# Interface swaps in a minibinder against an acyl-CoA thioesterase

The starting design was an 87-residue minibinder modelled against an acyl-CoA thioesterase from the Terrabacteria group, with its fourth strand paired along a target strand.

Target sequence: MPISSTYTKTISIPKSAIDENGHVNNVTYVQWMQDIAVEHYASIGGVQAQGPDATWVIREHRIEYLLPAFENEEIEIRTWVENIRRVRSLRKYEFVRKSDGKVVVKGESDWVFVDVRTGRPLAIPTDVENIFKDPKGL

Starting design: MEEEFAERVERFFREKIGIEVDVEIERLSEDEFRVYVFRAGEKSRGRRRKTALWMARFREENGRLRLVSESFRYMFPHVSILDLIKQ

Co-folded model of the target and the binder:
């Protein structure tokens, strides 16, 4: 069972996301995954909980491109944290086309909690882990 | 198609990312293959998924390539499929 609730955001696909093939470019999906992860984390108090000496960095992305998506389609982006393991968090993503309810892209990212100055992995503090489980209890 | 694509991938990493790489292609079916990219000199038999900087699965359709899935293990600029297809 995921350790966080699902965060959602609906967007209309802009022309700027469309490549020469007429559908959303793969790099754009990667950017959207990073953007919504940062937005979710900030919205639940993560920035305050982590403090100034630590940050998150992405170690790995995994993405499946199931169906093409086109300009002006409405996409519901869903993201949640699946689990946390000492220094890592696994975040998952679904991009759902609202017109037909189909998942067009699935994604995962591995985030590592690191020291800002050295870049070395840090154990995730209980206070930081708790913002996913109970945002009010920051 | 595979050899030319592999050369484009090597050139992309060298010129746009600034690293020398080895590229391996694994045929999965008549119309699908997977690309593995390794930092030069780090290619390892049997553990490709754990050593590769970038992996991508492509489907060949009507003389074109469609990106089916990808993963990358390091923080570096994203690989755009358009950059790999274009001259």
């Amino acid at each position: 069972m995921p350790i966080s609730s699902t965060y959602t955001k609906t967007i209309s696909i802009p022309k700027s996301a469309i490549d020469e093939n007429g559908h959303v470019n793969n790099v754009t999906y990667v950017q959207w995954m990073q953007d919504i992860a940062v937005e979710h984390y900030a919205s639940i108090g993560g920035v305050q909980a982590q403090g100034p000496d630590a940050t998150w960095v992405i170690r790995e992305h995994r993405i499946e491109y199931l169906l093409p998506a086109f300009e002006n389609e409405e996409i519901e982006i869903r993201t949640w944290v699946e689990n946390i393991r000492r220094v890592r968090s696994l975040r998952k993503y679904e991009f759902v086309r609202k017109s037909d309810g189909k998942v067009v892209v699935k994604g995962e990212s591995d985030w590592v909690f690191v020291d800002v100055r050295t870049g070395r992995p840090l154990a995730i503090p209980t206070d930081v882990e708790n913002i996913f489980k109970d945002p009010k209890g920051l | 198609m595979e050899e030319e694509f592999a050369e484009r991938v090597e050139r992309f990493f060298r010129e746009k990312i600034g690293i020398e790489v080895d590229v391996e292609i694994e045929r999965l079916s008549e119309d699908e293959f997977r690309v593995y990219v390794f930092r030069a000199g780090e290619k390892s038999r049997g553990r490709r998924r754990k050593t590769a900087l970038w992996m991508a699965r492509f489907r060949e359709e009507n003389g074109r390539l469609r990106l089916v899935s990808e993963s990358f293990r390091y923080m570096f600029p994203h690989v755009s499929i358009l950059d790999l297809i274009k001259q």

Binder residues V68, E70 and F72 formed backbone hydrogen bonds with target Y65, I63 and H61, respectively. Binder E70 also hydrogen-bonded to target N26 and Y65, and R73 formed a salt bridge with target E60. From the binder's second helix, I81, L82 and K86 reached target N26, D19 and E20.

All structures and effects on binding were computed, not measured. Each mutant was made from, and compared with, the best design so far, termed the reference. Swaps always denote binder residues.

## The paired strand and neighbouring helix

Much weaker binding was computed for E70R/F72Y/R73M. No reliable pose emerged. Reversing the charge beside target N26 and Y65, adding a hydroxyl near V30 and removing a salt-bridge partner of E60 could each have contributed.

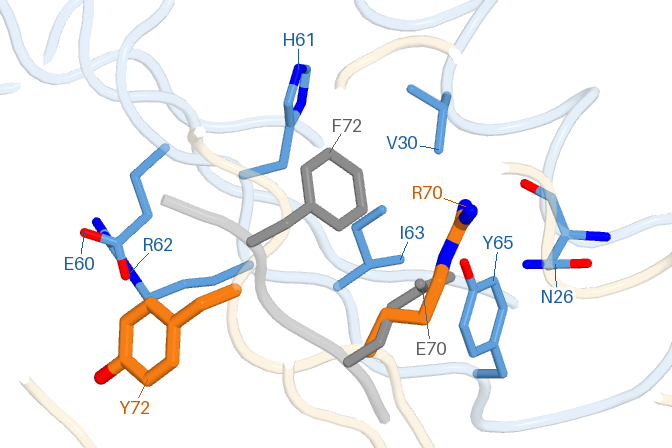
E70R/F72Y overlaid on the reference pose near target N26, V30, H61 and Y65, with old side chains gray, new ones orange and target residues blue. In every panel, a dashed line is a polar contact in that particular model; only those that persist from model to model count as bonds in the text.

The next mutant, E70K/L82F, was predicted to hurt binding severely. Its placement was uncertain. Lysine cannot accept hydrogen bonds as glutamate does, which may have mattered at target N26 and Y65, although the new ring near target D19 was not tested separately.

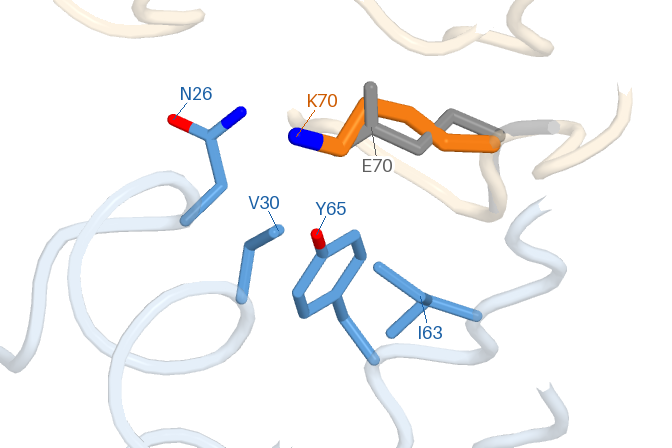
E70K overlaid on the reference pose near target N26 and Y65.

Modelling suggested that, upon F72L/L82K, the binder lost much of its affinity. It adopted no dependable pose. Leucine may have covered target V30 and H61 less well than the aromatic ring, while lysine replaced a nonpolar contact with target D19.

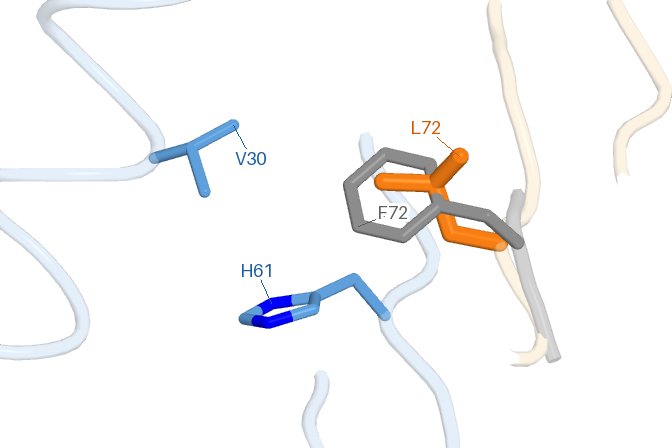
F72L on the reference pose beside target V30 and H61.

With S69K/E70D/M75I introduced, predicted affinity fell sharply. The complex was poorly defined. Aspartate kept the charge but perhaps could not reach target N26 and Y65; the other swaps altered residues that had rested against target E64 and I58.

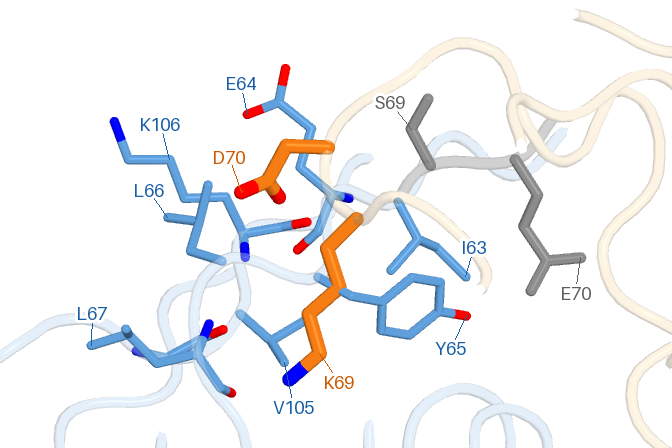
S69K/E70D on the reference pose beside target I63, E64 and Y65.

The S69T/E70R swaps greatly compromised modelled affinity. The binder could not be placed reliably. Since threonine was a modest change beside target E64, the long, positive arginine was the likelier cause, though it was not isolated.

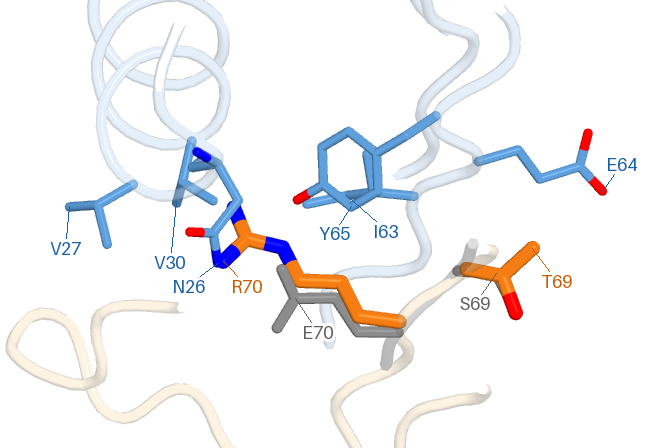
S69T/E70R on the reference pose near target N26, E64 and Y65.

Compared with the reference, L67I/H78S/L82I was predicted to bind about equally. I67 kept its contact with target Y65 but not N26, S78 settled against target V30, and I82 extended from target D19 to E20 and N21. Gains and losses may have cancelled, and the swaps were not retained.

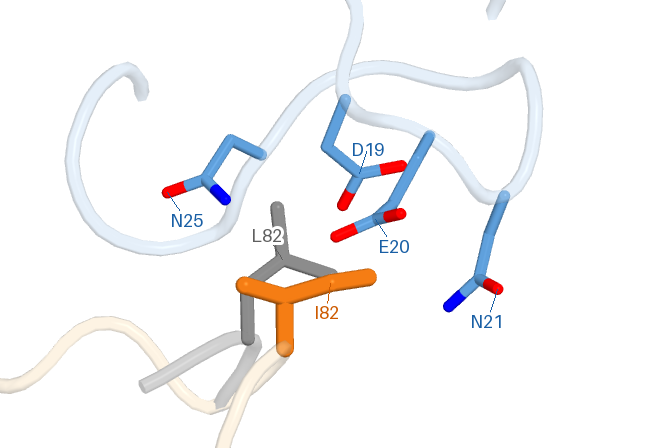
L82I beside target D19, E20 and N21.

Calculations for S69P/R73K/I81T gave far weaker binding. No trustworthy pose resulted. Proline lacks a backbone amide hydrogen and may have distorted the paired strand, while threonine offered less nonpolar surface to target N26.

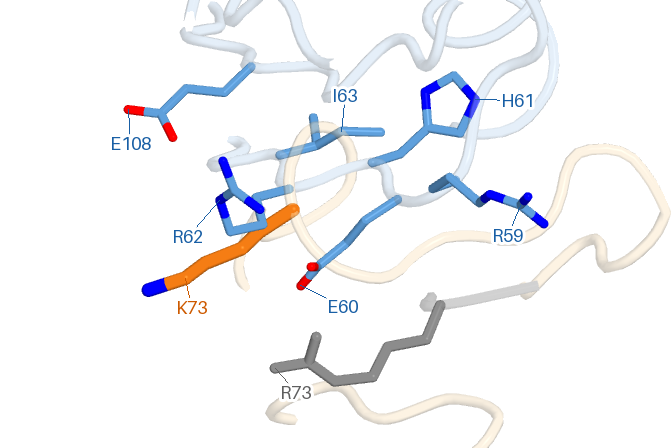
R73K on the reference pose near target E60 and R62.

For R73K/L82Y, the prediction was essentially unchanged binding. Lysine preserved the salt bridge to target E60, though not arginine's packing, and tyrosine lay against target D19 as leucine had. R73K alone therefore seemed unlikely to explain the preceding loss. The reference was kept.

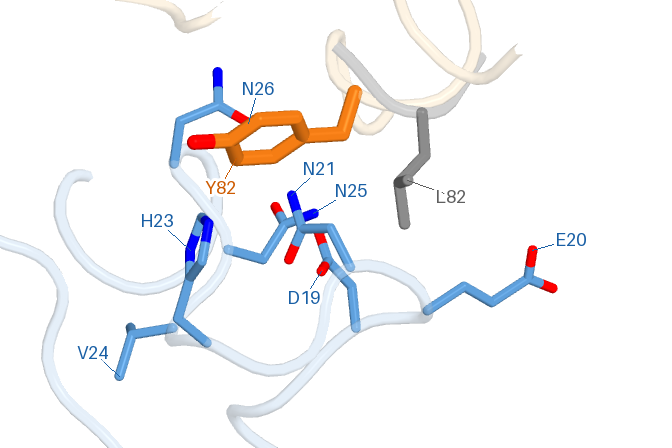
L82Y beside target D19, E20 and N21.

Modelling indicated that the binder roughly retained its affinity upon R64A/L67M. Alanine gave up the hydrogen bond to target N21, and methionine touched target Y65 but no longer N26. Neither lost contact appeared essential, and neither swap was carried forward.

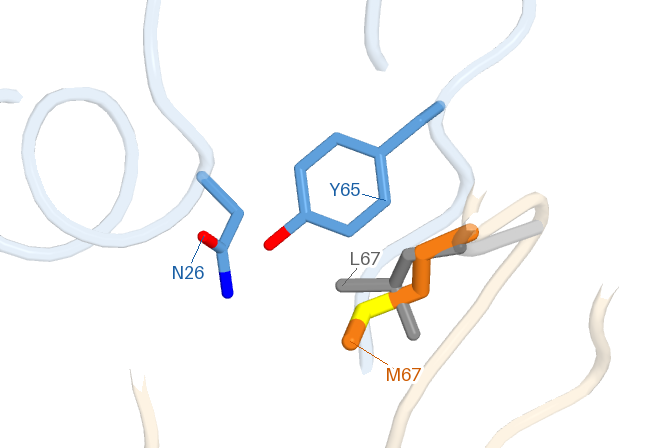
L67M beside target N26 and Y65.

Once R73L/L82E was introduced, computed affinity dropped steeply. The binding mode was unresolved. Leucine could not form a salt bridge with target E60, and glutamate may have been repelled by target D19 and E20.

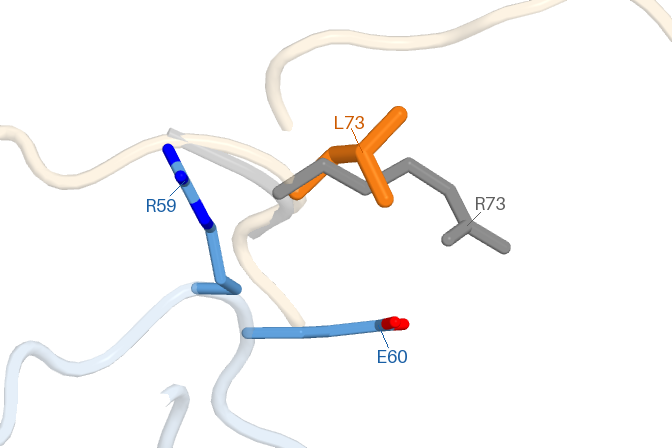
R73L on the reference pose near target R59 and E60.

## The strand around target Y65

The L67A/V68G swaps strongly reduced predicted affinity. Backbone pairing with target Y65 survived, and binder S71 gained a hydrogen bond to target E60. However, A67 no longer reached target N26, and binder E70 stopped packing against Y65. Smaller side chains and a flexible glycine plausibly loosened this end of the strand.

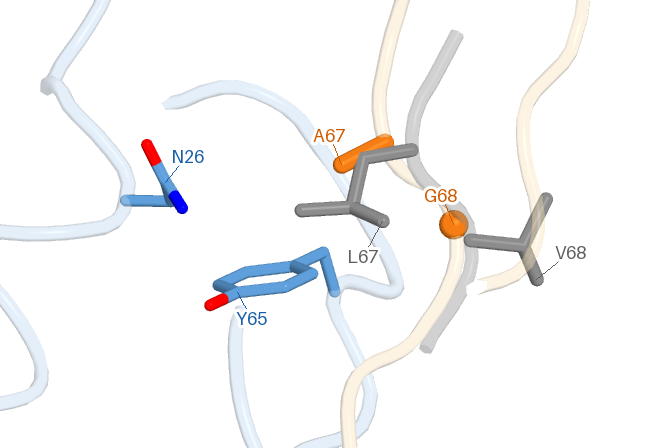
L67A/V68G beside target N26 and Y65.

Relative to the reference, L67D/F72W was expected to bind far more weakly. No convincing arrangement was found. Aspartate put a charge where leucine had covered target N26 and Y65, and tryptophan may have been too bulky beside target V30 and H61.

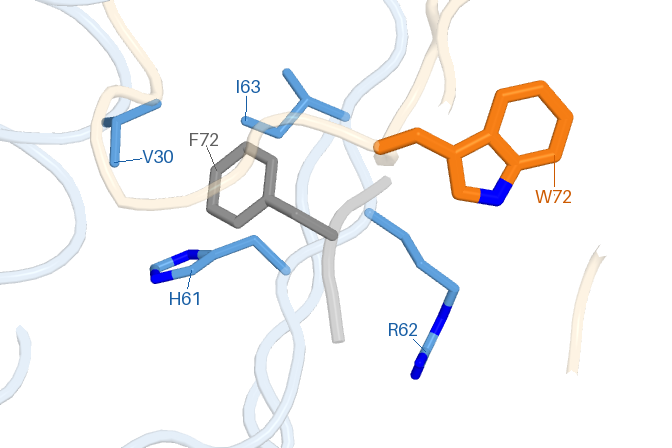
F72W on the reference pose near target V30 and H61.

A large loss of binding was computed for V68A/E70F/S71D. The pose was too uncertain to assign contacts. A rigid ring may have fitted poorly by target N26 and Y65, and any attraction between aspartate and target R62 evidently did not compensate.

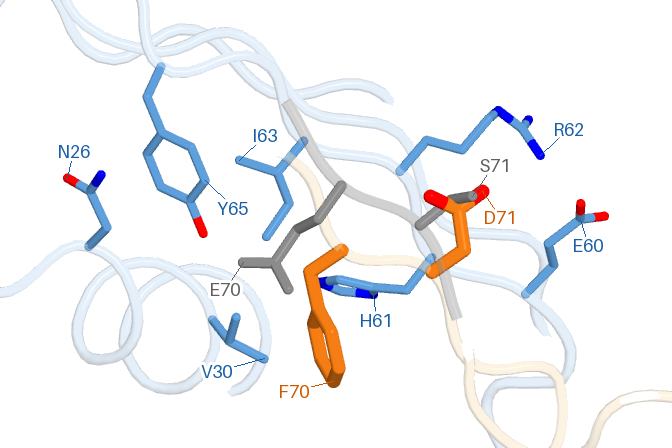
E70F/S71D near target N26, R62 and Y65.

Another mutant, R66L/V68F/M75L, was predicted to impair binding badly. It had no well-defined pose. Previously, R66 had grazed target Y65, V68 had paired with its backbone, and M75 had rested on target I58. These contacts did not single out a cause.

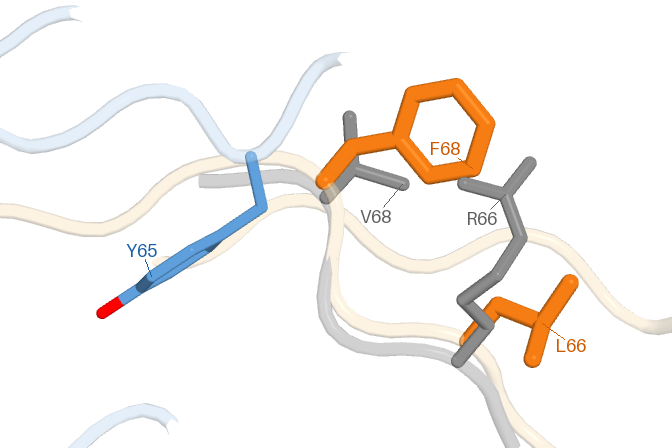
R66L/V68F beside target Y65.

Upon R66E/L67F/S69N, the modelled binder suffered a large loss of affinity. Its position was again indeterminate. Added bulk against target N26 and Y65, or added negative charge near a target strand bearing E64, might have been responsible.

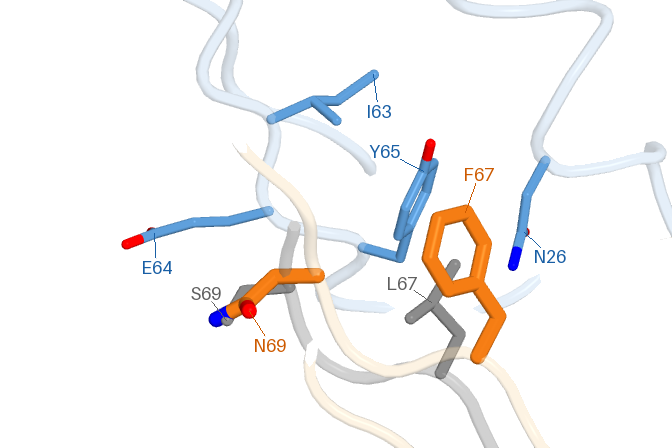
L67F/S69N near target N26, E64 and Y65.

## The binder loop and its flanking strand and helix

With S71R/Y74S/S80N in place, predicted affinity rose. R71 kept the contact with target R62 and added a salt bridge to target E60. Whereas Y74 had only brushed target R59, S74 paired with its backbone, lay against target I58 and hydrogen-bonded to H61, suggesting that a small residue let the strand pairing extend. N80 turned glancing contacts into a hydrogen bond with target N25 and packing against V27.

Elsewhere, binder F72 reached target I63 and binder H78 engaged target N26, while R73 lost its packing against target E60. No swap could be credited individually, and all were carried into the new reference.

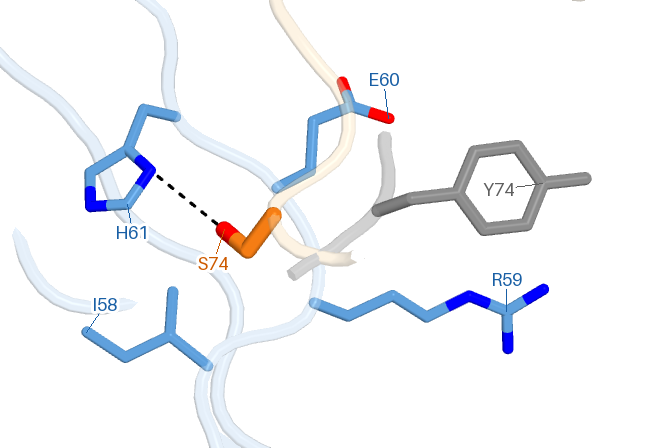
Y74S beside target I58, R59, E60 and H61.

The P77S/L82A swaps boosted computed affinity further. Serine lightly touched target V27, V30 and H61, where proline had made no steady contact, and alanine still met target D19. Binder S74 lost its hydrogen bond to target H61, and H78 its contacts with target N26. The contacts did not explain the gain, although removing proline may have relaxed the loop. This mutant became the reference.

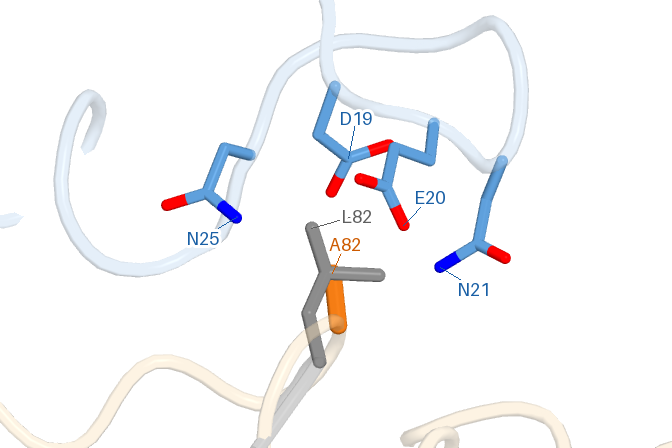
L82A beside target D19, E20 and N21.

Against that reference, E70Q/R71Q was predicted to bind more weakly. Q70 kept its hydrogen bond to target Y65 but lost the one to N26, while Q71 replaced the salt bridge to target E60 with a hydrogen bond. Binder A82 also left target D19. Loss of the charge pair was a plausible contributor, and the swaps were discarded.

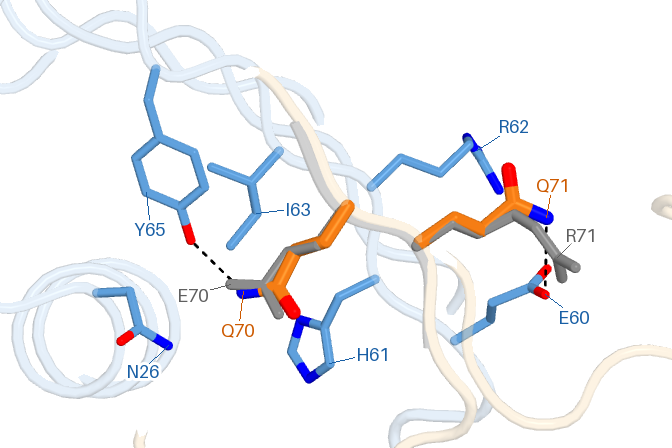
E70Q/R71Q near target N26, E60, R62 and Y65.

Tighter binding was computed for V68L/E70L. Both positions kept their backbone pairing, with target Y65 and I63 respectively. L70 gave up glutamate's side-chain hydrogen bonds and packed against target N26 and Y65. Leucine may have filled this site without the cost of burying a charge, although its effect was not separated from that of V68L. Both swaps were retained.

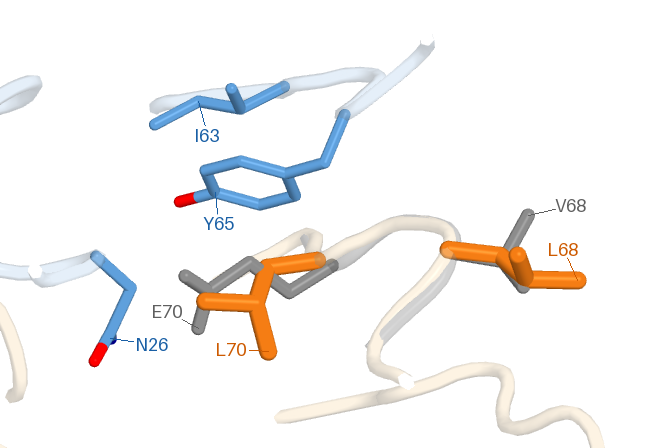
V68L/E70L beside target N26, I63 and Y65.

## The whole interface

The best design carried V68L/E70L/S71R/Y74S/P77S/S80N/L82A. Its interface was modelled with confidence, and its predicted binding was far better than that of the starting design.

Final design: MEEEFAERVERFFREKIGIEVDVEIERLSEDEFRVYVFRAGEKSRGRRRKTALWMARFREENGRLRLLSLRFRSMFSHVNIADLIKQ

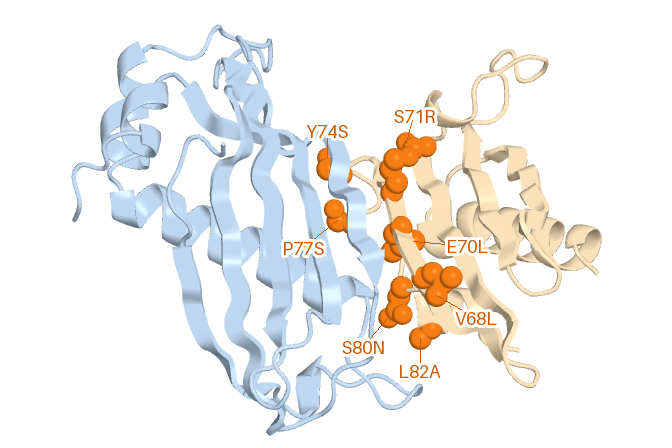
The final complex, with the target pale blue, the binder pale orange and side chains that differ from the start as orange spheres.

The predictions favored a binder whose backbone at positions 68, 70, 72 and 74 paired with target Y65, I63, H61 and R59. Along it, they favored medium-sized aliphatic side chains at 67, 68 and 70 near target Y65, and phenylalanine at 72 against target V30, H61 and I63. Positive residues at 71 and 73 suited target E60. Small polar residues at 74, 77 and 80 suited the loop, with N80 meeting target N25 and neighbouring I81 holding target N26. Position 82 accepted uncharged side chains from alanine to tyrosine.

The predictions disfavored mutants with proline or glycine in the paired strand, a positive, aromatic or shortened acidic residue at 70, a replacement for F72, a neutral residue at 73, or a charge at 82. Because every mutant combined swaps, these preferences remained inferences about individual positions.